Designing a minibinder against an HPt domain-containing protein from Flavobacteriia

Target sequence: MTPNNQIKSNIVDLTFLNENFGQDYDSYSQMIVYFLEQSDEKVQQLKESVQTSDFINIKAAAHFLKSSFNVMGLKSTQSLIEMEHLSIQQSNIEKISELLKEVVIDFDESVVEYKRILSIVTAPK

Starting minibinder: PRRARRRRRRRFVRRLAPFLRRIIRNKSADAATEEELRDLFRRNGMPDLYETVRTRFSGMLRALKSGDYSKVISILFDIIAIVKSALA

In silico complex, binder last:
């Protein structure tokens, strides 16, 4: 049995990943890779859709991102839920733009943090 | 029967994610694949949760067949988020 050397973060909530993948670094690292690969594209889509007030694509991107942000413990998950709700109502692009700023800051921090964590879970030993 | 099933259920995500990754990698779309998922939920003490995720998994298989990788990964996270919520 491996000693409990759980990965810690002040940026993302790792409770779920540590409980379920803390002894399976192959799966842990793959979840991080999926998040980093998929979320960048969708965050870019979200930015573009907000710039053009494209509520259909705001809804699609926010819906996509809320599940990955939830699983990966990002604090702005609730901002994405609200963005999706407002986009369904086709309303309040100004609030959506404010929420986007929170999401982008959180995402950018999480990318740096998950790259750090990835180096730990893929390290030789 | 409850304690053994709860311990099995606590570890279910550890088995589910590698299963979904193998399907994505192998592009497995045959009719038996849904039965394999059902058996995975059943063997890990979560038969009731399978019905909640079944339509999403069917959508994942269709997205794999059409080559829509972004949608495949979206559905993977959806399924894991559903299981996460059920374990909370």
């Amino acid at each position: 049995m491996t000693p409990n050397n759980q990965i810690k973060s002040n940026i993302v909530d790792l409770t779920f990943l540590n409980e379920n993948f803390g002894q399976d670094y192959d799966s842990y690292s793959q979840m991080i890779v999926y998040f980093l690969e998929q979320s960048d594209e969708k965050v870019q889509q979200l930015k573009e859709s907000v710039q053009t007030s494209d509520f259909i694509n705001i809804k699609a991107a926010a819906h996509f991102l809320k599940s990955s942000f939830n699983v990966m413990g990002l604090k702005s998950t609730q901002s994405l839920i609200e963005m999706e709700h407002l986009s369904i109502q086709q309303s309040n692009i100004e609030k959506i733009s404010e929420l986007l700023k929170e999401v982008v800051i959180d995402f950018d921090e999480s990318v740096v943090e998950y790259k750090r964590i990835l180096s730990i879970v893929t390290a030789p030993k | 029967p409850r304690r053994a099933r709860r311990r099995r259920r606590r570890r279910f995500v550890r088995r589910l994610a590698p299963f979904l990754r193998r399907i994505i990698r192998n592009k497995s779309a045959d009719a038996a694949t849904e039965e394999e998922l059902r058996d995975l939920f059943r063997r890990n003490g979560m038969p009731d949760l399978y019905e909640t995720v079944r339509t999403r998994f069917s959508g994942m298989l269709r997205a794999l067949k059409s080559g829509d990788y972004s949608k495949v990964i979206s559905i993977l996270f959806d399924i894991i988020a559903i299981v996460k919520s059920a374990l909370a």

All structures and binding outcomes here come from computed predictions of the interface, and none was measured.

Trial 1. The swaps D78A and I80Q, both in the binder's fourth helix, were predicted to be severely damaging. D78 had hydrogen-bonded to target S67, while I80 had rested against the target's F16, M31 and V71. The variant could not be placed reliably on the target. Losing a hydrogen bond and putting a polar amide among greasy side chains could each be costly, and the pair did not reveal which mattered more. The starting design remained the incumbent, the best design so far.

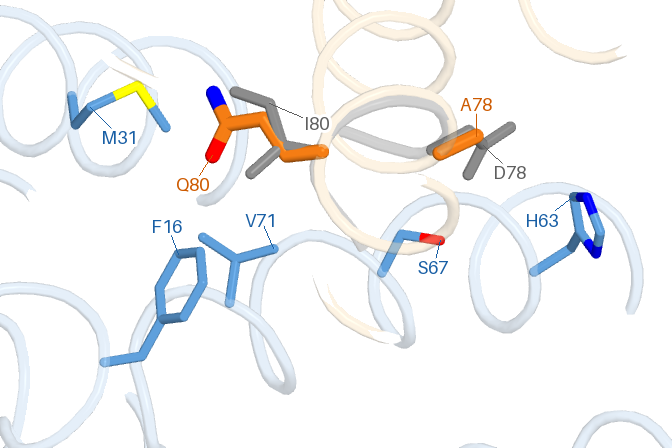
I80Q and D78A laid onto the earlier pose near target F16, M31, H63, S67 and V71, with old side chains gray, new ones orange and target residues blue. Each close-up shows one of several predicted models, with close polar atoms joined by dashes; a bond that most other predictions lack is treated as absent in the text.

Trial 2. V13I, in the binder's first helix, was predicted to be harmless but no real gain. Valine had touched target F16 and N20, and isoleucine touched the same residues. The site apparently had room for another carbon without rewarding it, so the incumbent kept its valine.

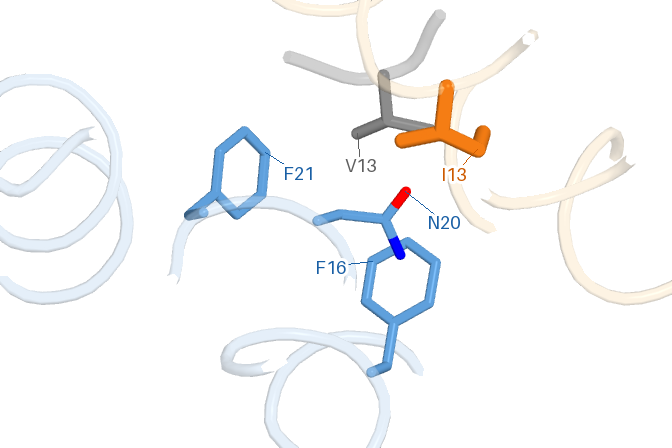
V13I beside target F16, N20 and F21.

Trial 3. Together, S70D and I73A in the fourth helix were predicted to weaken binding. S70 had only grazed target E41, and aspartate brought a negative charge close to that glutamate. Alanine at 73 still met target Y34 and Q38, but offered less surface than isoleucine. Charge repulsion, thinner packing or both might have been responsible, and neither swap was kept.

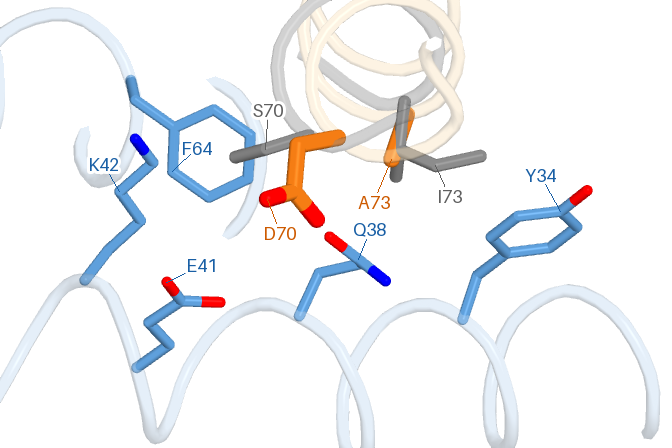
I73A and S70D with target Y34, Q38, E41, K42 and F64.

Trial 4. The calculation disfavored F77Y, in the fourth helix. F77 had sat in a largely hydrophobic pocket formed by target M31, Y34, F35, S67, S68, V71 and M72. Tyrosine kept much of that packing, reached F64 and hydrogen-bonded to the backbone of M31 and F35, but lost Y34. Elsewhere, binder R21 gained contact with target D24, while binder I73 let go of target Q38. The new hydrogen bonds may not have repaid the cost of burying a hydroxyl and disturbing the fit. Phenylalanine stayed.

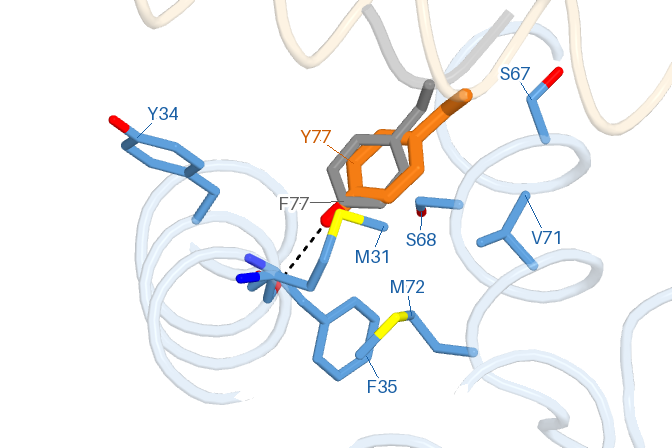
F77Y among target M31, Y34, F35, S67, S68, V71 and M72.

Trial 5. I73L, in the fourth helix, was predicted to be very harmful. Isoleucine had lain against target Y34 and Q38, whereas the leucine variant yielded no trustworthy arrangement of the complex. The two side chains have the same size and branch at different carbons, so shape may have mattered, but the contacts did not explain so large an effect. The incumbent stood.

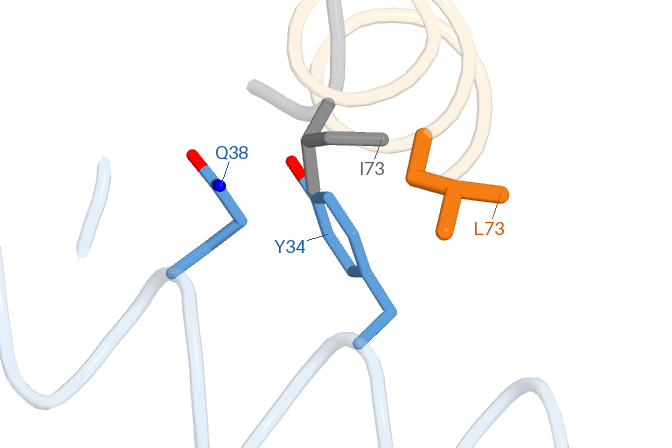
I73L next to target Y34 and Q38.

Trial 6. Y69R, in the fourth helix, was predicted to strengthen binding. The tyrosine had made no lasting contact with the target, but arginine formed a salt bridge with target E37. Binder R14 also picked up a hydrogen bond to the backbone of target E19. A long, positive side chain probably suited this position because it could reach an acidic partner that had gone unused. This variant became the incumbent.

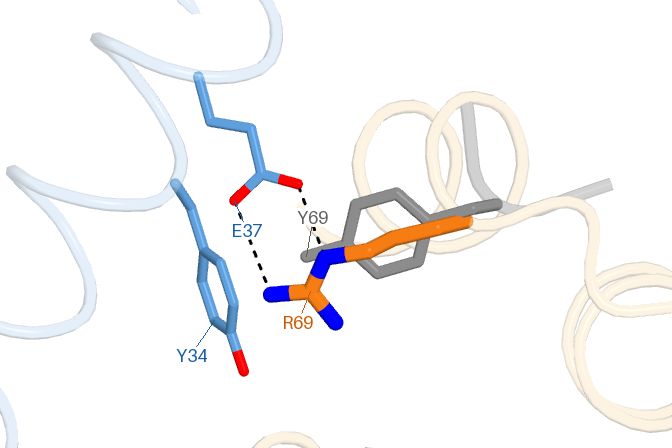
Y69R with target Y34 and E37.

Trial 7. S70A, in the fourth helix, was predicted to be tolerated, with essentially no change. Serine had brushed target Q38, E41 and K42, and alanine brushed only Q38. The hydroxyl therefore seemed to contribute little in this design, although that left open how much the aspartate of trial 3 had cost. The swap was not carried forward.

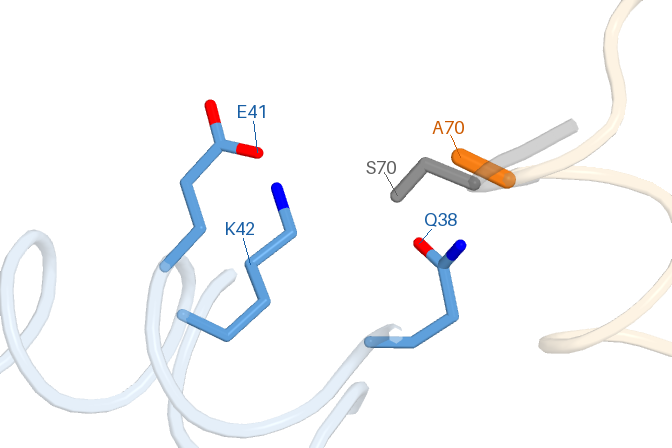
S70A near target Q38, E41 and K42.

Trial 8. The calculation favored R21I, in the first helix. In the incumbent, arginine had leaned on target D26 and Q30 without forming a salt bridge. Isoleucine settled against S27, Q30 and M31 instead. Binder R25 gained a hydrogen bond to target Q30, while binder L76 lost touch with target M31. A compact hydrophobic side chain plausibly fitted the edge of the target's greasy patch better than a flexible, charged one. The new incumbent carried both Y69R and R21I.

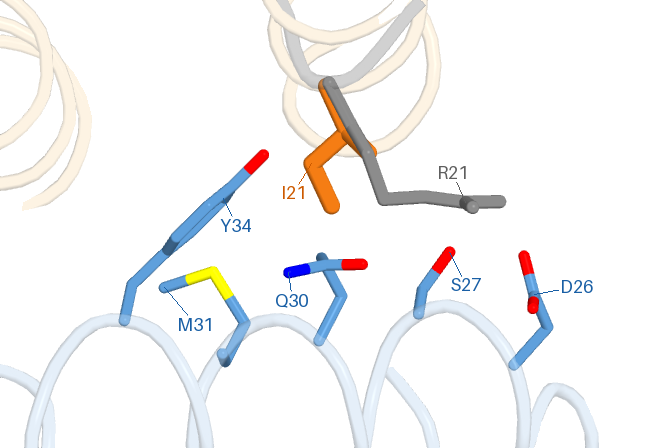
R21I with target D26, S27, Q30, M31 and Y34.

Trial 9. L76S, in the fourth helix, was predicted to be harmful. Leucine had packed against target Y34, and serine held no consistent contact. Binder I21 now reached Y34, but the hydrogen bond from binder R25 to target Q30 disappeared. A small polar residue was probably a poor cover for the aromatic ring, even with another side chain moving in. Leucine was retained.

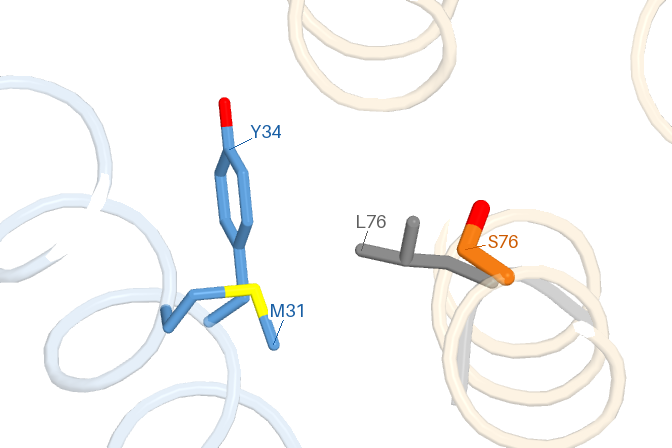
L76S beside target M31 and Y34.

Trial 10. F77N, in the fourth helix, was predicted to weaken binding drastically. Phenylalanine had filled the pocket lined by target M31, Y34, F35, V71 and M72, and with asparagine no dependable binding mode emerged. A short amide would likely leave much of that space empty while placing polar atoms in oily surroundings. The swap was dropped.

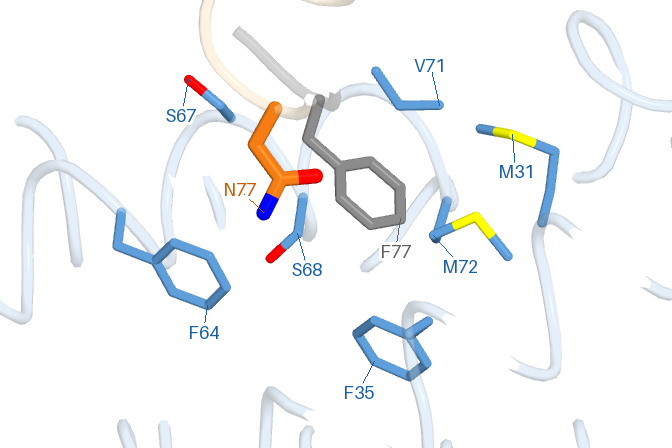
F77N laid onto the earlier pose among target M31, F35, F64, S67, S68, V71 and M72.

Trial 11. R14H, in the first helix, was predicted to be neutral. Arginine had hydrogen-bonded to the backbone of target E19 and rested on N20. Histidine kept the packing and made hydrogen bonds with N20 instead, involving the backbone of each residue. One set of polar contacts seemed to substitute for another, and the incumbent was unchanged.

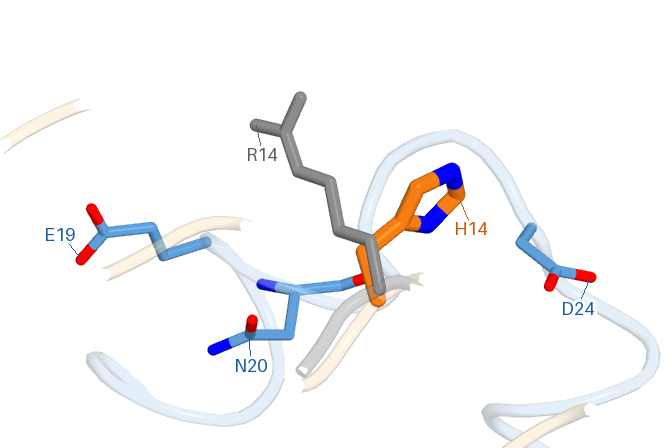
R14H near target E19, N20 and D24.

Trial 12. F77M, in the fourth helix, was disfavored by the calculation. Methionine preserved the contacts with target M31, Y34, F35, S67, S68 and V71, but fell short of M72. The salt bridge between binder R10 and target E19 was also lost. Hydrophobicity was apparently enough to hold a pose, yet a flexible chain probably filled the pocket less well than a flat ring. F77 remained.

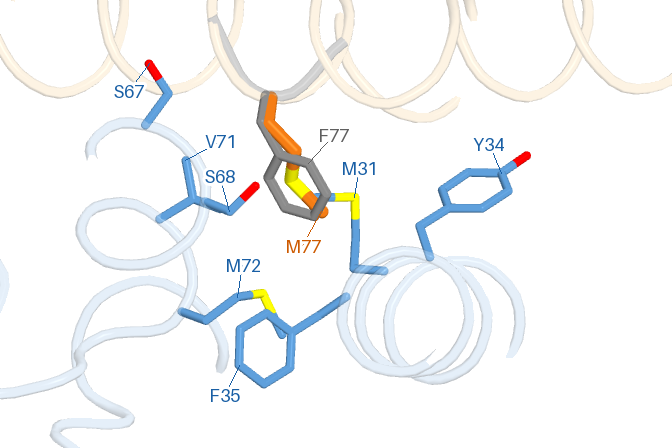
F77M among target M31, Y34, F35, S67, S68, V71 and M72.

Trial 13. F77H, at the same site, was predicted to be highly damaging. Where phenylalanine had nestled between target M31, F35, V71 and their neighbors, histidine left the binder without a convincing placement. Its ring is aromatic but smaller, with nitrogens that need polar partners, which suggested that aromatic character alone was insufficient. The incumbent stayed as it was.

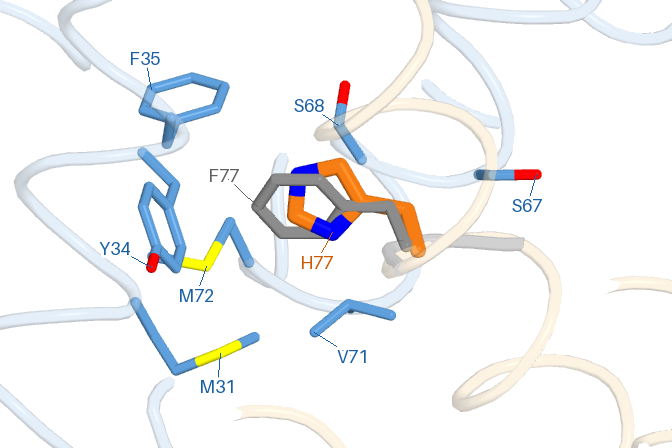
F77H laid onto the earlier pose among target M31, Y34, F35, S67, S68, V71 and M72.

Trial 14. The calculation strongly disfavored F77K, again in the fourth helix. The phenylalanine's extensive packing gave way to a complex too uncertain to interpret. Lysine would carry a charge into a pocket where none of the ring's partners was acidic, presumably at a steep cost in lost hydration. It was not adopted.

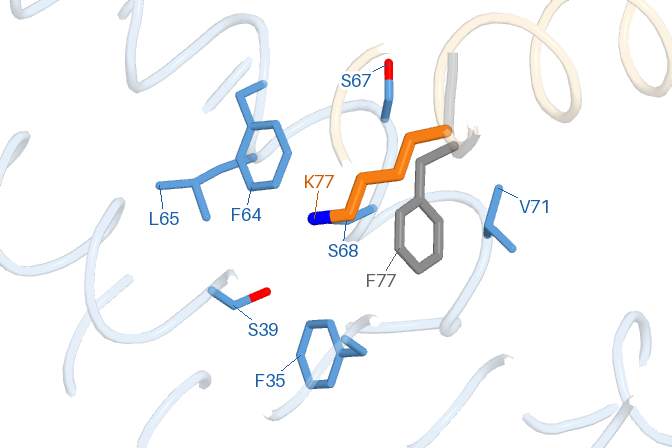
F77K laid onto the earlier pose among target F35, S39, F64, L65, S67, S68 and V71.

Trial 15. P18R in the first helix and S74G in the fourth were together predicted to be advantageous. Proline had only skimmed target F21, D24 and S27, whereas arginine formed a salt bridge with D24, a loop residue. At 74, the serine's packing against target F64 dwindled to a faint touch with glycine. Binder R14 gained contact with target F21, and binder L76 regained target M31. Meanwhile target E19 lost its salt bridge to binder R10 and its backbone hydrogen bond to binder R14. The new charge pair, or the removal of a proline from a helix, could explain the gain, but neither swap was tested alone. Both entered the incumbent.

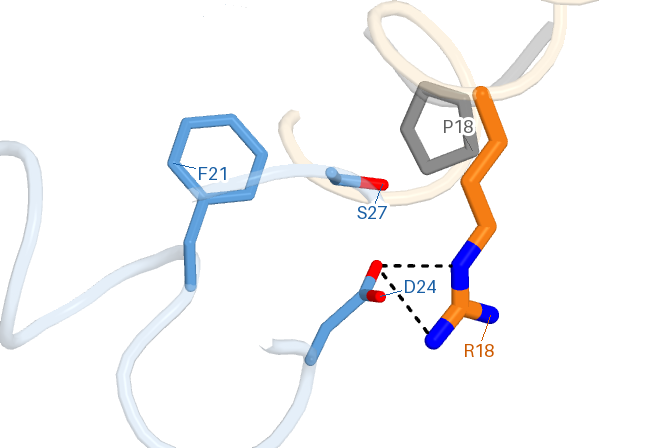
P18R with target F21, D24 and S27.

Trial 16. R10Q, in the first helix, was predicted to leave binding about the same. Arginine had by now merely rested against target E19, and glutamine did likewise. With no salt bridge left to lose, the charge apparently mattered little. The incumbent kept R10.

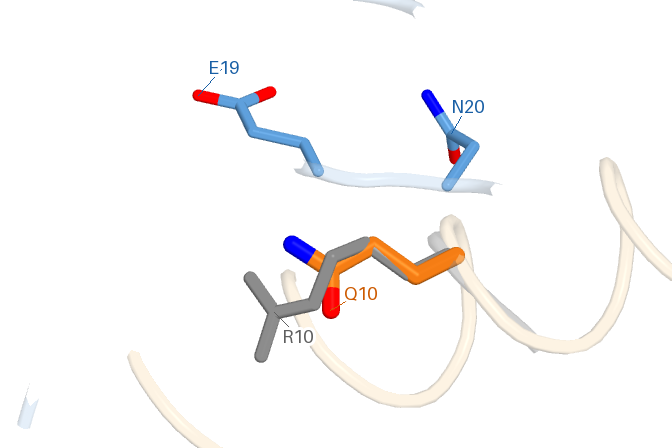
R10Q beside target E19 and N20.

The best design overall came from trial 15. It carried P18R, R21I, Y69R and S74G, and was predicted to bind far better than the start, with a confidently modelled interface.

Final minibinder: PRRARRRRRRRFVRRLARFLIRIIRNKSADAATEEELRDLFRRNGMPDLYETVRTRFSGMLRALKSGDRSKVIGILFDIIAIVKSALA

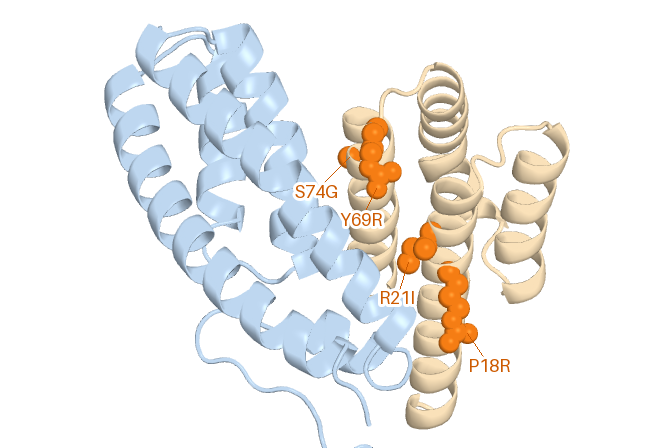
The whole final complex, with the target pale blue, the binder pale orange and the side chains that differ from the start shown as orange spheres.

What the predictions favored for this target was a closely fitted hydrophobic core with complementary charges around it. At the center was binder F77, in the pocket around target M31, Y34, F35, V71 and M72. Tyrosine and methionine were poorer there, and asparagine, histidine and lysine far poorer. Around it, the calculation preferred isoleucine at 73 against target Y34 and Q38, leucine at 76 against M31 and Y34, and isoleucine at 21 against S27 and Q30. Binder I80 on the hydrophobic patch and D78 bonded to target S67 also looked worth keeping, though they were only changed together. Binder K84 hydrogen-bonded to target N70 but was never varied.

At the rim, the predictions favored arginine at 69, facing target E37, and arginine at 18, facing target D24, the latter only in company with S74G. Binder positions 10, 13, 14 and 70 accepted the modest single swaps tried without benefit. The changes to avoid were polar or charged groups in the central pocket, a small polar residue at 76, leucine at 73 and, less certainly, an acidic residue near target E41.